Substitutions in a nanobody designed against a VPS28 C-terminal domain-containing protein

Target, a VPS28 C-terminal domain-containing protein from Enterobacterales: MTGWHLKLWRKSMLWKRERAATELGVSLRTYKSYENAKEVKRAVGLATVTLSLISMMPTLKTEQVSRERLVQLLGEMTESVNTEG

Starting nanobody: QVQLVESGGGLVQAGGSLRLSCAASGFTVSDYNFGWYRQAPGKQRELVAAILVLNYPNYGDSVKGRFTISRGNAKNTVYLQMNSLSVEDTAVYYCARDKTEGLSLYFDPDDLYWGQGTQVTVSS

The site was largely helical. In the starting complex, the binder's CDR2 loop placed Leu54 against target Val65, and Tyr56 against target Ser55, Met56 and Thr59. From CDR3, Leu103 met target Leu73 and Glu76, Leu105 met target Val49, and Tyr106 met target Leu8 and Trp9. Numbering is sequential along each chain.

All structures and binding outcomes were computed rather than measured. Each mutant was made from, and compared with, the working design, meaning the best one at that point.

(1) Changing proline 57 to asparagine in CDR2 had an essentially neutral effect on predicted binding. Proline had only grazed target Thr59, and asparagine made no lasting contact, suggesting that the position contributed little. Proline was kept.

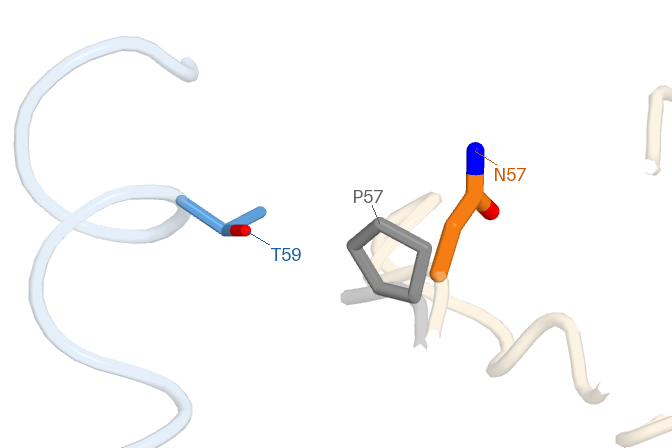
Proline 57 (gray, old) to asparagine (orange, new), with target Thr59 in blue. The close-ups each come from a single predicted structure, whose polar contacts are dashed; the text counts only contacts that most of the models share.

(2) Changing leucine 105 to serine weakened the modelled interface and was not adopted. Leucine had rested against target Val49, whereas the mutant could not be placed reliably. A small polar side chain probably covered this nonpolar surface poorly.

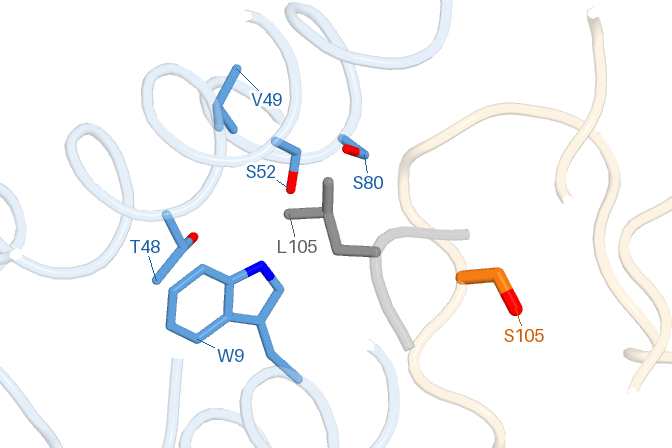
Leucine 105 to serine, with target Trp9, Val49 and Ser52.

(3) Carrying proline 57 to tyrosine and leucine 105 to tyrosine, the binder was about unchanged in predicted binding. Tyr57 made no persistent contact. Tyr105 touched target Trp9, Thr48, Val49, Ser52 and Met77 and hydrogen-bonded to Thr48, so a ring apparently fitted, although the pair brought no net gain. Neither was kept.

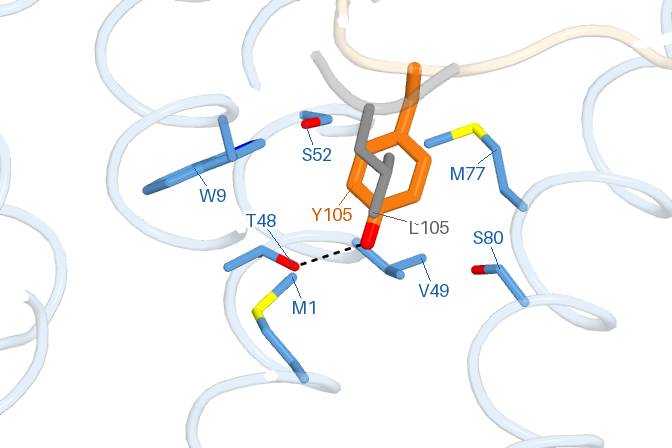
Leucine 105 to tyrosine, with target Trp9, Thr48, Val49 and Met77.

(4) The tyrosine 56 to phenylalanine mutant was expected to associate about as readily as the working design. The ring stayed against target Met56 and Thr59 but lost its packing and hydrogen bond with Ser55, implying that the hydroxyl was dispensable. Tyrosine remained.

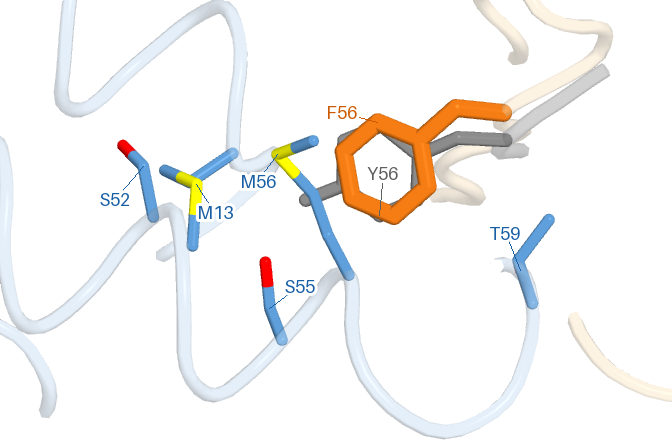
Tyrosine 56 to phenylalanine, with target Ser55, Met56 and Thr59.

(5) The computed effect of changing leucine 105 to lysine was a reduction in binding. No dependable pose emerged, plausibly because a charged amine was ill suited to leucine's place beside target Val49. Leucine was retained.

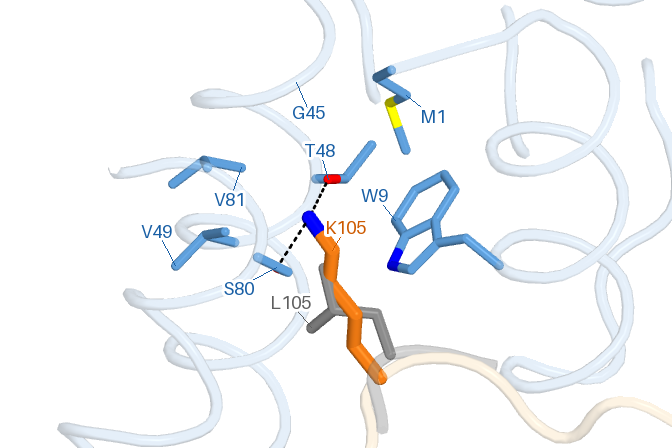
Leucine 105 to lysine, with target Trp9, Thr48 and Val49.

(6) Together, glycine 102 to leucine and tyrosine 106 to aspartate weakened the modelled interface, and both were dropped. Gly102 in CDR3 had lacked a stable contact, while Tyr106 had covered target Leu8 and Trp9. The mutant's placement was uncertain, and either charge near those hydrophobic residues or lost glycine flexibility could have been responsible.

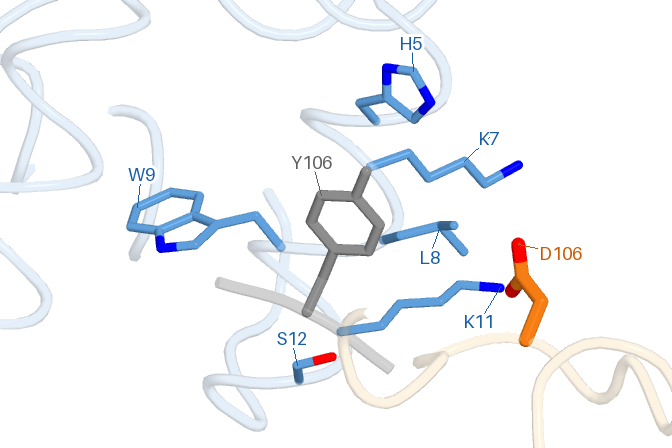
Tyrosine 106 to aspartate, overlaid on the earlier pose, with target Leu8 and Trp9.

(7) With leucine 105 changed to aspartate, the binder was impaired in predicted binding. Like serine and lysine, aspartate gave no reliable pose, reinforcing the inference that the surface around target Val49 favored a large, uncharged partner. Leucine again stayed.

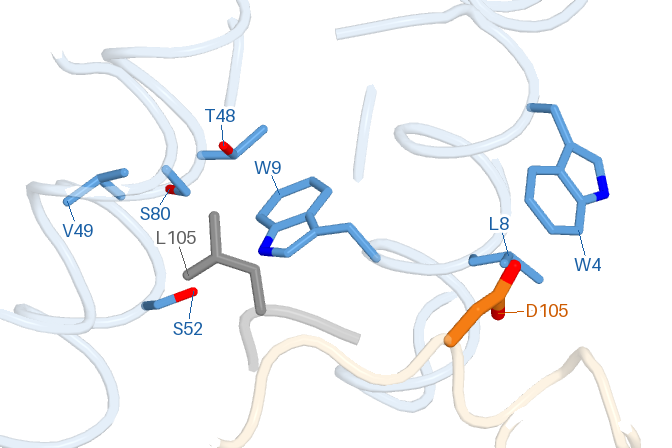
Leucine 105 to aspartate, overlaid on the earlier pose, with target Trp9 and Val49.

(8) The tyrosine 106 to valine mutant was predicted to associate more readily and became the working design. Valine lay against target Leu8 and Trp9 just as tyrosine had, so the contacts alone did not explain the gain. A compact nonpolar side chain may have fitted this helix more comfortably.

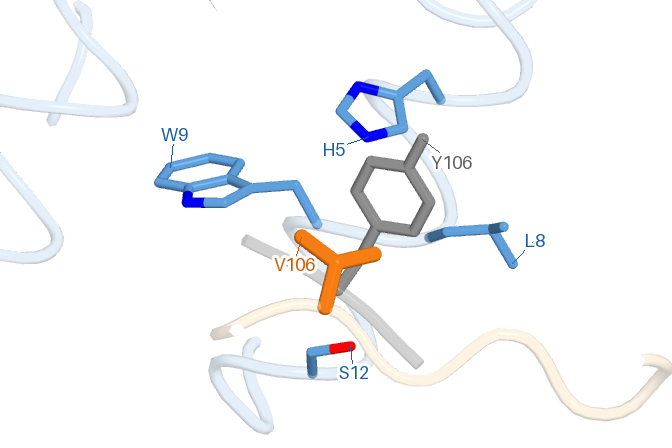
Tyrosine 106 to valine, with target His5, Leu8, Trp9 and Ser12.

(9) The joint effect of asparagine 58 to glutamate and glycine 102 to leucine was a reduction in predicted binding. Asn58 in CDR2 had hydrogen-bonded to the target Met13 backbone and touched Leu14, while Gly102 had brushed target Glu76. The mutant had no well-defined pose, and the loss could not be assigned to either substitution. Both were discarded.

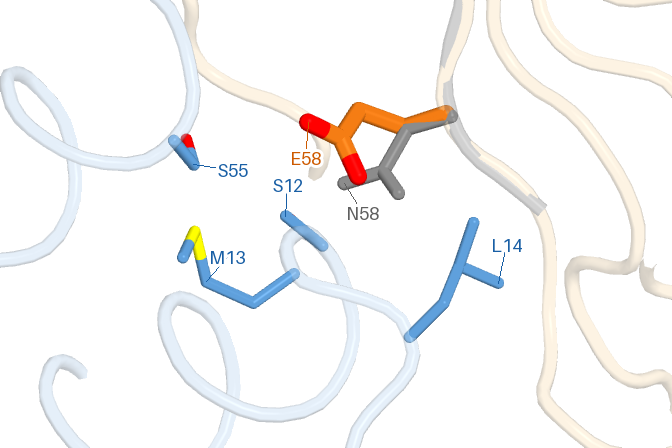
Asparagine 58 to glutamate, overlaid on the earlier pose, with target Met13 and Leu14.

(10) Combining tyrosine 56 to histidine with leucine 103 to glutamate greatly weakened the modelled interface, and neither was kept. Tyr56 had hydrogen-bonded to target Ser55, and Leu103 had lain across target Gln72, Leu73 and Glu76. The mutant could not be positioned reliably. Repulsion from target Glu76 was one possible cause, though histidine may also have contributed.

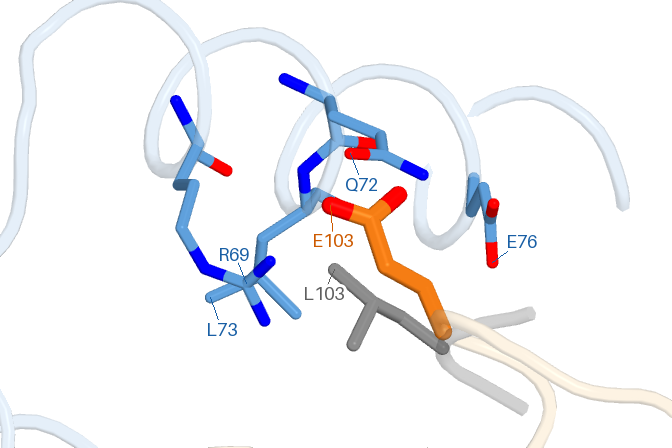
Leucine 103 to glutamate, overlaid on the earlier pose, with target Gln72, Leu73 and Glu76.

(11) Carrying leucine 103 to threonine, the binder was severely impaired in predicted binding. Leucine had combined its packing with a backbone hydrogen bond to target Glu76, whereas threonine left the pose unresolved. The shorter, more polar side chain probably could not cover target Leu73. Leucine was retained.

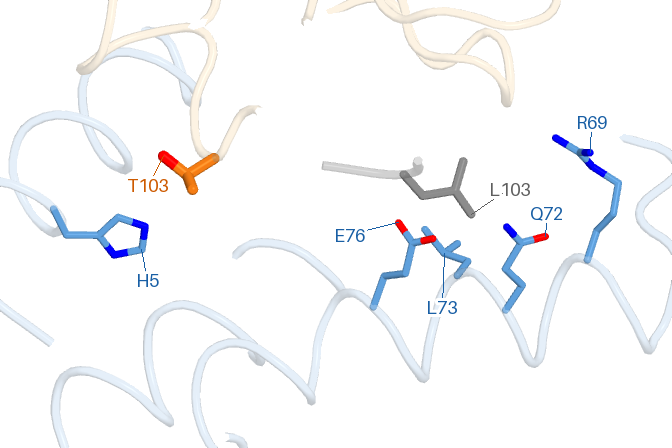
Leucine 103 to threonine, overlaid on the earlier pose, with target Gln72, Leu73 and Glu76.

(12) The asparagine 58 to methionine mutant was expected to associate more readily and became the working design, alongside Val106. Methionine packed against target Met13, replacing asparagine's hydrogen bond to that residue's backbone and its contact with target Leu14. Flexible nonpolar packing appeared to be worth more here than the polar bond.

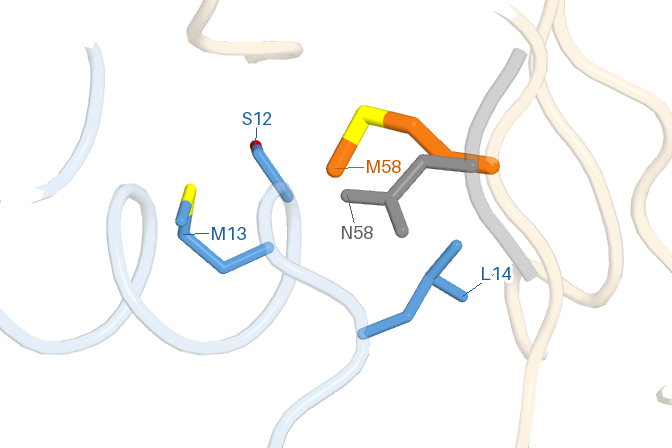
Asparagine 58 to methionine, with target Ser12, Met13 and Leu14.

(13) The computed effect of changing phenylalanine 107 to methionine in CDR3 was roughly neutral. Both residues hydrogen-bonded to target Ser12 through their backbone, which likely explained the tolerance. Binder Met58 also gained contact with target Leu14, but phenylalanine was kept.

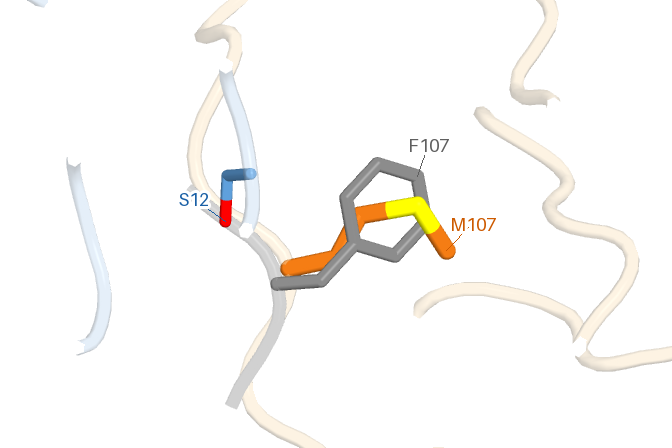
Phenylalanine 107 to methionine, with target Ser12.

(14) Changing methionine 58 to aspartate sharply weakened the modelled interface and was rejected. Methionine had leaned on target Met13, whereas the mutant found no convincing pose. A carboxylate seemed unsuited to this nonpolar spot, consistent with the glutamate in mutant 9.

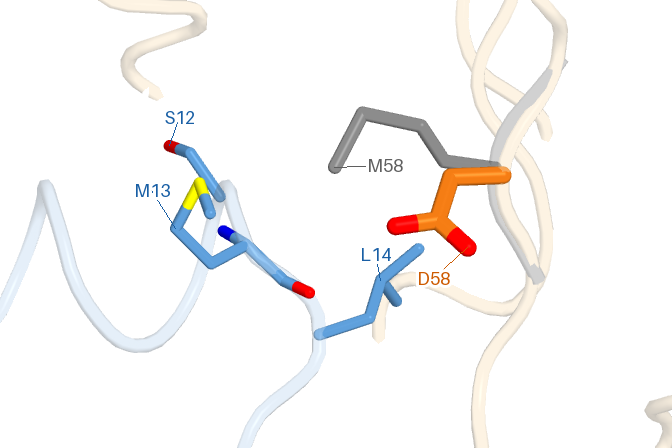
Methionine 58 to aspartate, overlaid on the earlier pose, with target Met13 and Leu14.

(15) With tyrosine 59 changed to arginine in CDR2, the binder was greatly impaired in predicted binding, and its placement became uncertain. Tyrosine's marginal contact with target Leu14 did not account for so large a loss. The ring, which was retained, may have supported the binder's own loop.

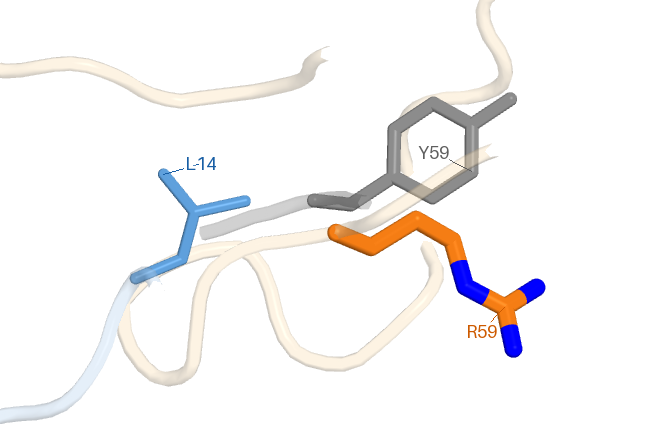
Tyrosine 59 to arginine, with target Leu14.

(16) The mutant combining leucine 52 to phenylalanine and leucine 54 to phenylalanine in CDR2 was predicted to associate more readily, and both entered the working design. Position 52 traded a faint contact with target Met56 for one with Ser12. Phe54 reached beyond target Val65 to Leu60, Arg69 and Leu73, while binder Leu105 lost a contact with target Ser52. Fuller hydrophobic packing at position 54 was a plausible cause, but neither substitution was tested alone.

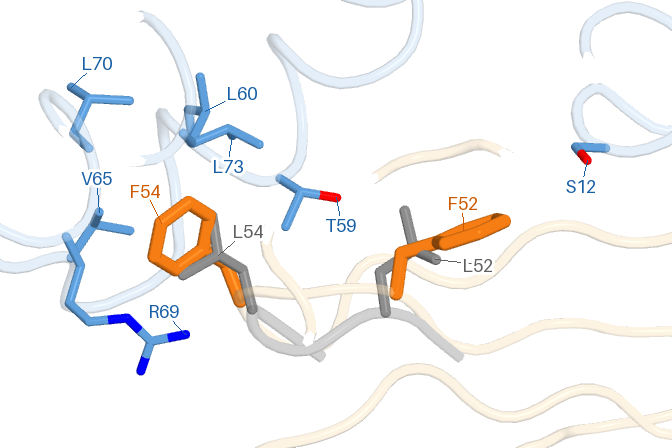
Leucines 52 and 54 to phenylalanine, with target Ser12, Leu60, Val65, Arg69 and Leu73.

(17) The effect of changing methionine 58 to tyrosine was a large reduction in predicted binding. Tyrosine touched target Leu14 and Ser55 as well as Met13, but binder Tyr56 lost its hydrogen bond to target Ser55. That bond had seemed dispensable in mutant 4, so crowding by the rigid ring was perhaps the likelier cause. Methionine stayed.

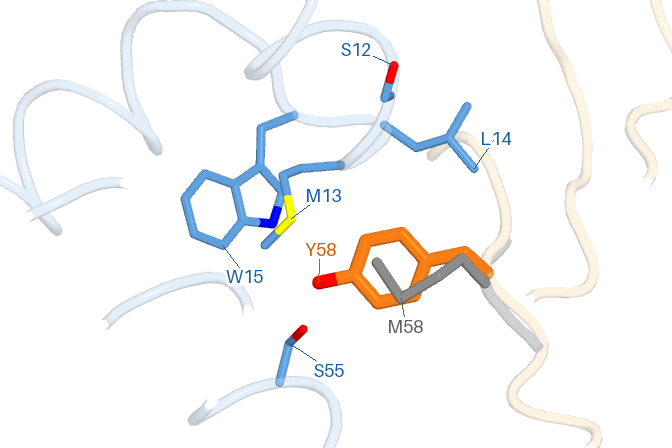
Methionine 58 to tyrosine, with target Met13, Leu14 and Ser55.

(18) Changing asparagine 55 to arginine in CDR2 greatly strengthened the modelled interface and was carried forward. Asparagine had only skimmed target Thr59 and Glu63. Arginine hydrogen-bonded to target Ser55 and the Ser12 backbone and lay along Ser55 and Met56, its length apparently letting it bridge two helices. Binder Tyr56 exchanged its hydrogen bond to target Ser55 and contact with Met56 for packing against Pro58 and a backbone hydrogen bond to Thr59. Binder Phe54 left target Leu60, and the backbone of binder Glu101 gained a hydrogen bond to target Arg69.

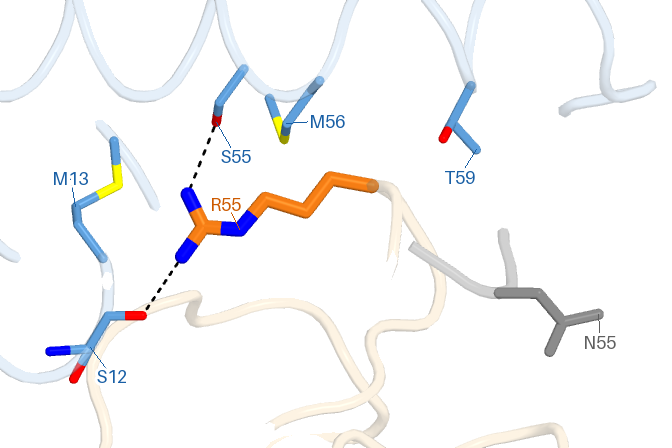
Asparagine 55 to arginine, the old binder overlaid on the new pose, with target Ser12, Ser55 and Met56.

(19) Carrying phenylalanine 54 to tyrosine, the binder was severely impaired in predicted binding. The ring moved from target Val65, Arg69 and Leu73 to Leu8 and Trp9, and binder Glu101 lost its bond to target Arg69. The largely nonpolar patch may not have accommodated a hydroxyl, forcing a different pose. Phenylalanine was kept.

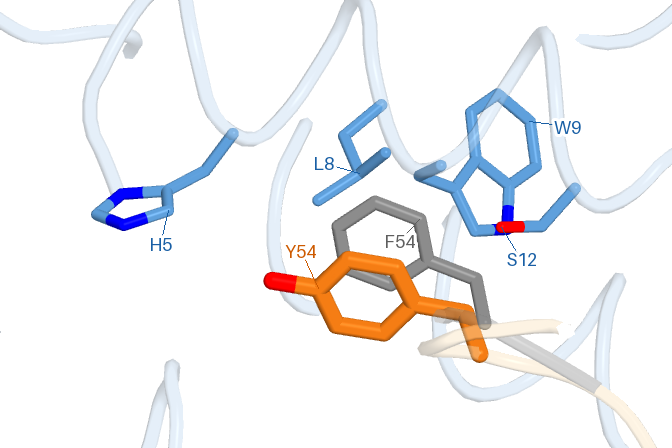
Phenylalanine 54 to tyrosine, the old binder overlaid on the new pose, with target Leu8 and Trp9.

The best design overall was mutant 18, which differed from the start by Phe52, Phe54, Arg55, Met58 and Val106. Its interface was modelled with confidence, and its predicted binding was far better than that of the starting nanobody.

Final nanobody: QVQLVESGGGLVQAGGSLRLSCAASGFTVSDYNFGWYRQAPGKQRELVAAIFVFRYPMYGDSVKGRFTISRGNAKNTVYLQMNSLSVEDTAVYYCARDKTEGLSLVFDPDDLYWGQGTQVTVSS

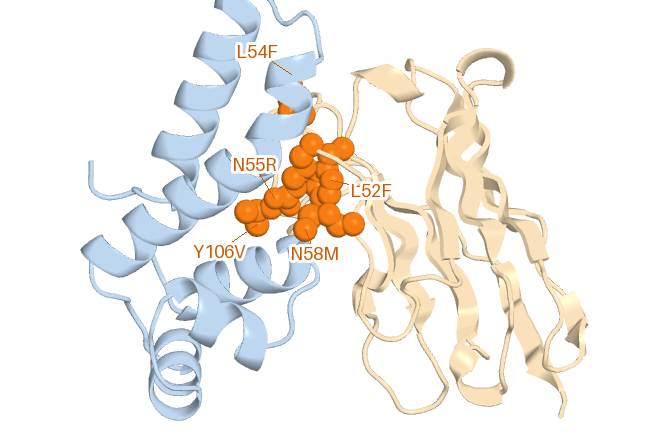
The final complex, with the target pale blue, the binder pale orange and side chains differing from the start as orange spheres.

Overall, the predictions favored well-fitted hydrophobic side chains around a long hydrogen-bond donor. In CDR2, this meant Arg55 bridging target Ser12 and Ser55, Phe54 (introduced with Phe52) against target Val65, Arg69 and Leu73, and flexible Met58 against target Met13 and Leu14. In CDR3, it meant Leu103 beside target Leu73, a large uncharged residue at 105, and compact Val106 against target Leu8 and Trp9. Binder positions 57 and 107 tolerated the substitutions tried, and 56 tolerated phenylalanine.

The predictions disfavored serine or charge at binder position 105, threonine at 103, aspartate or tyrosine at 58, tyrosine at 54 and arginine at 59. Additional contacts were not enough in themselves: the target appeared to favor side chains matched to each patch in both size and polarity.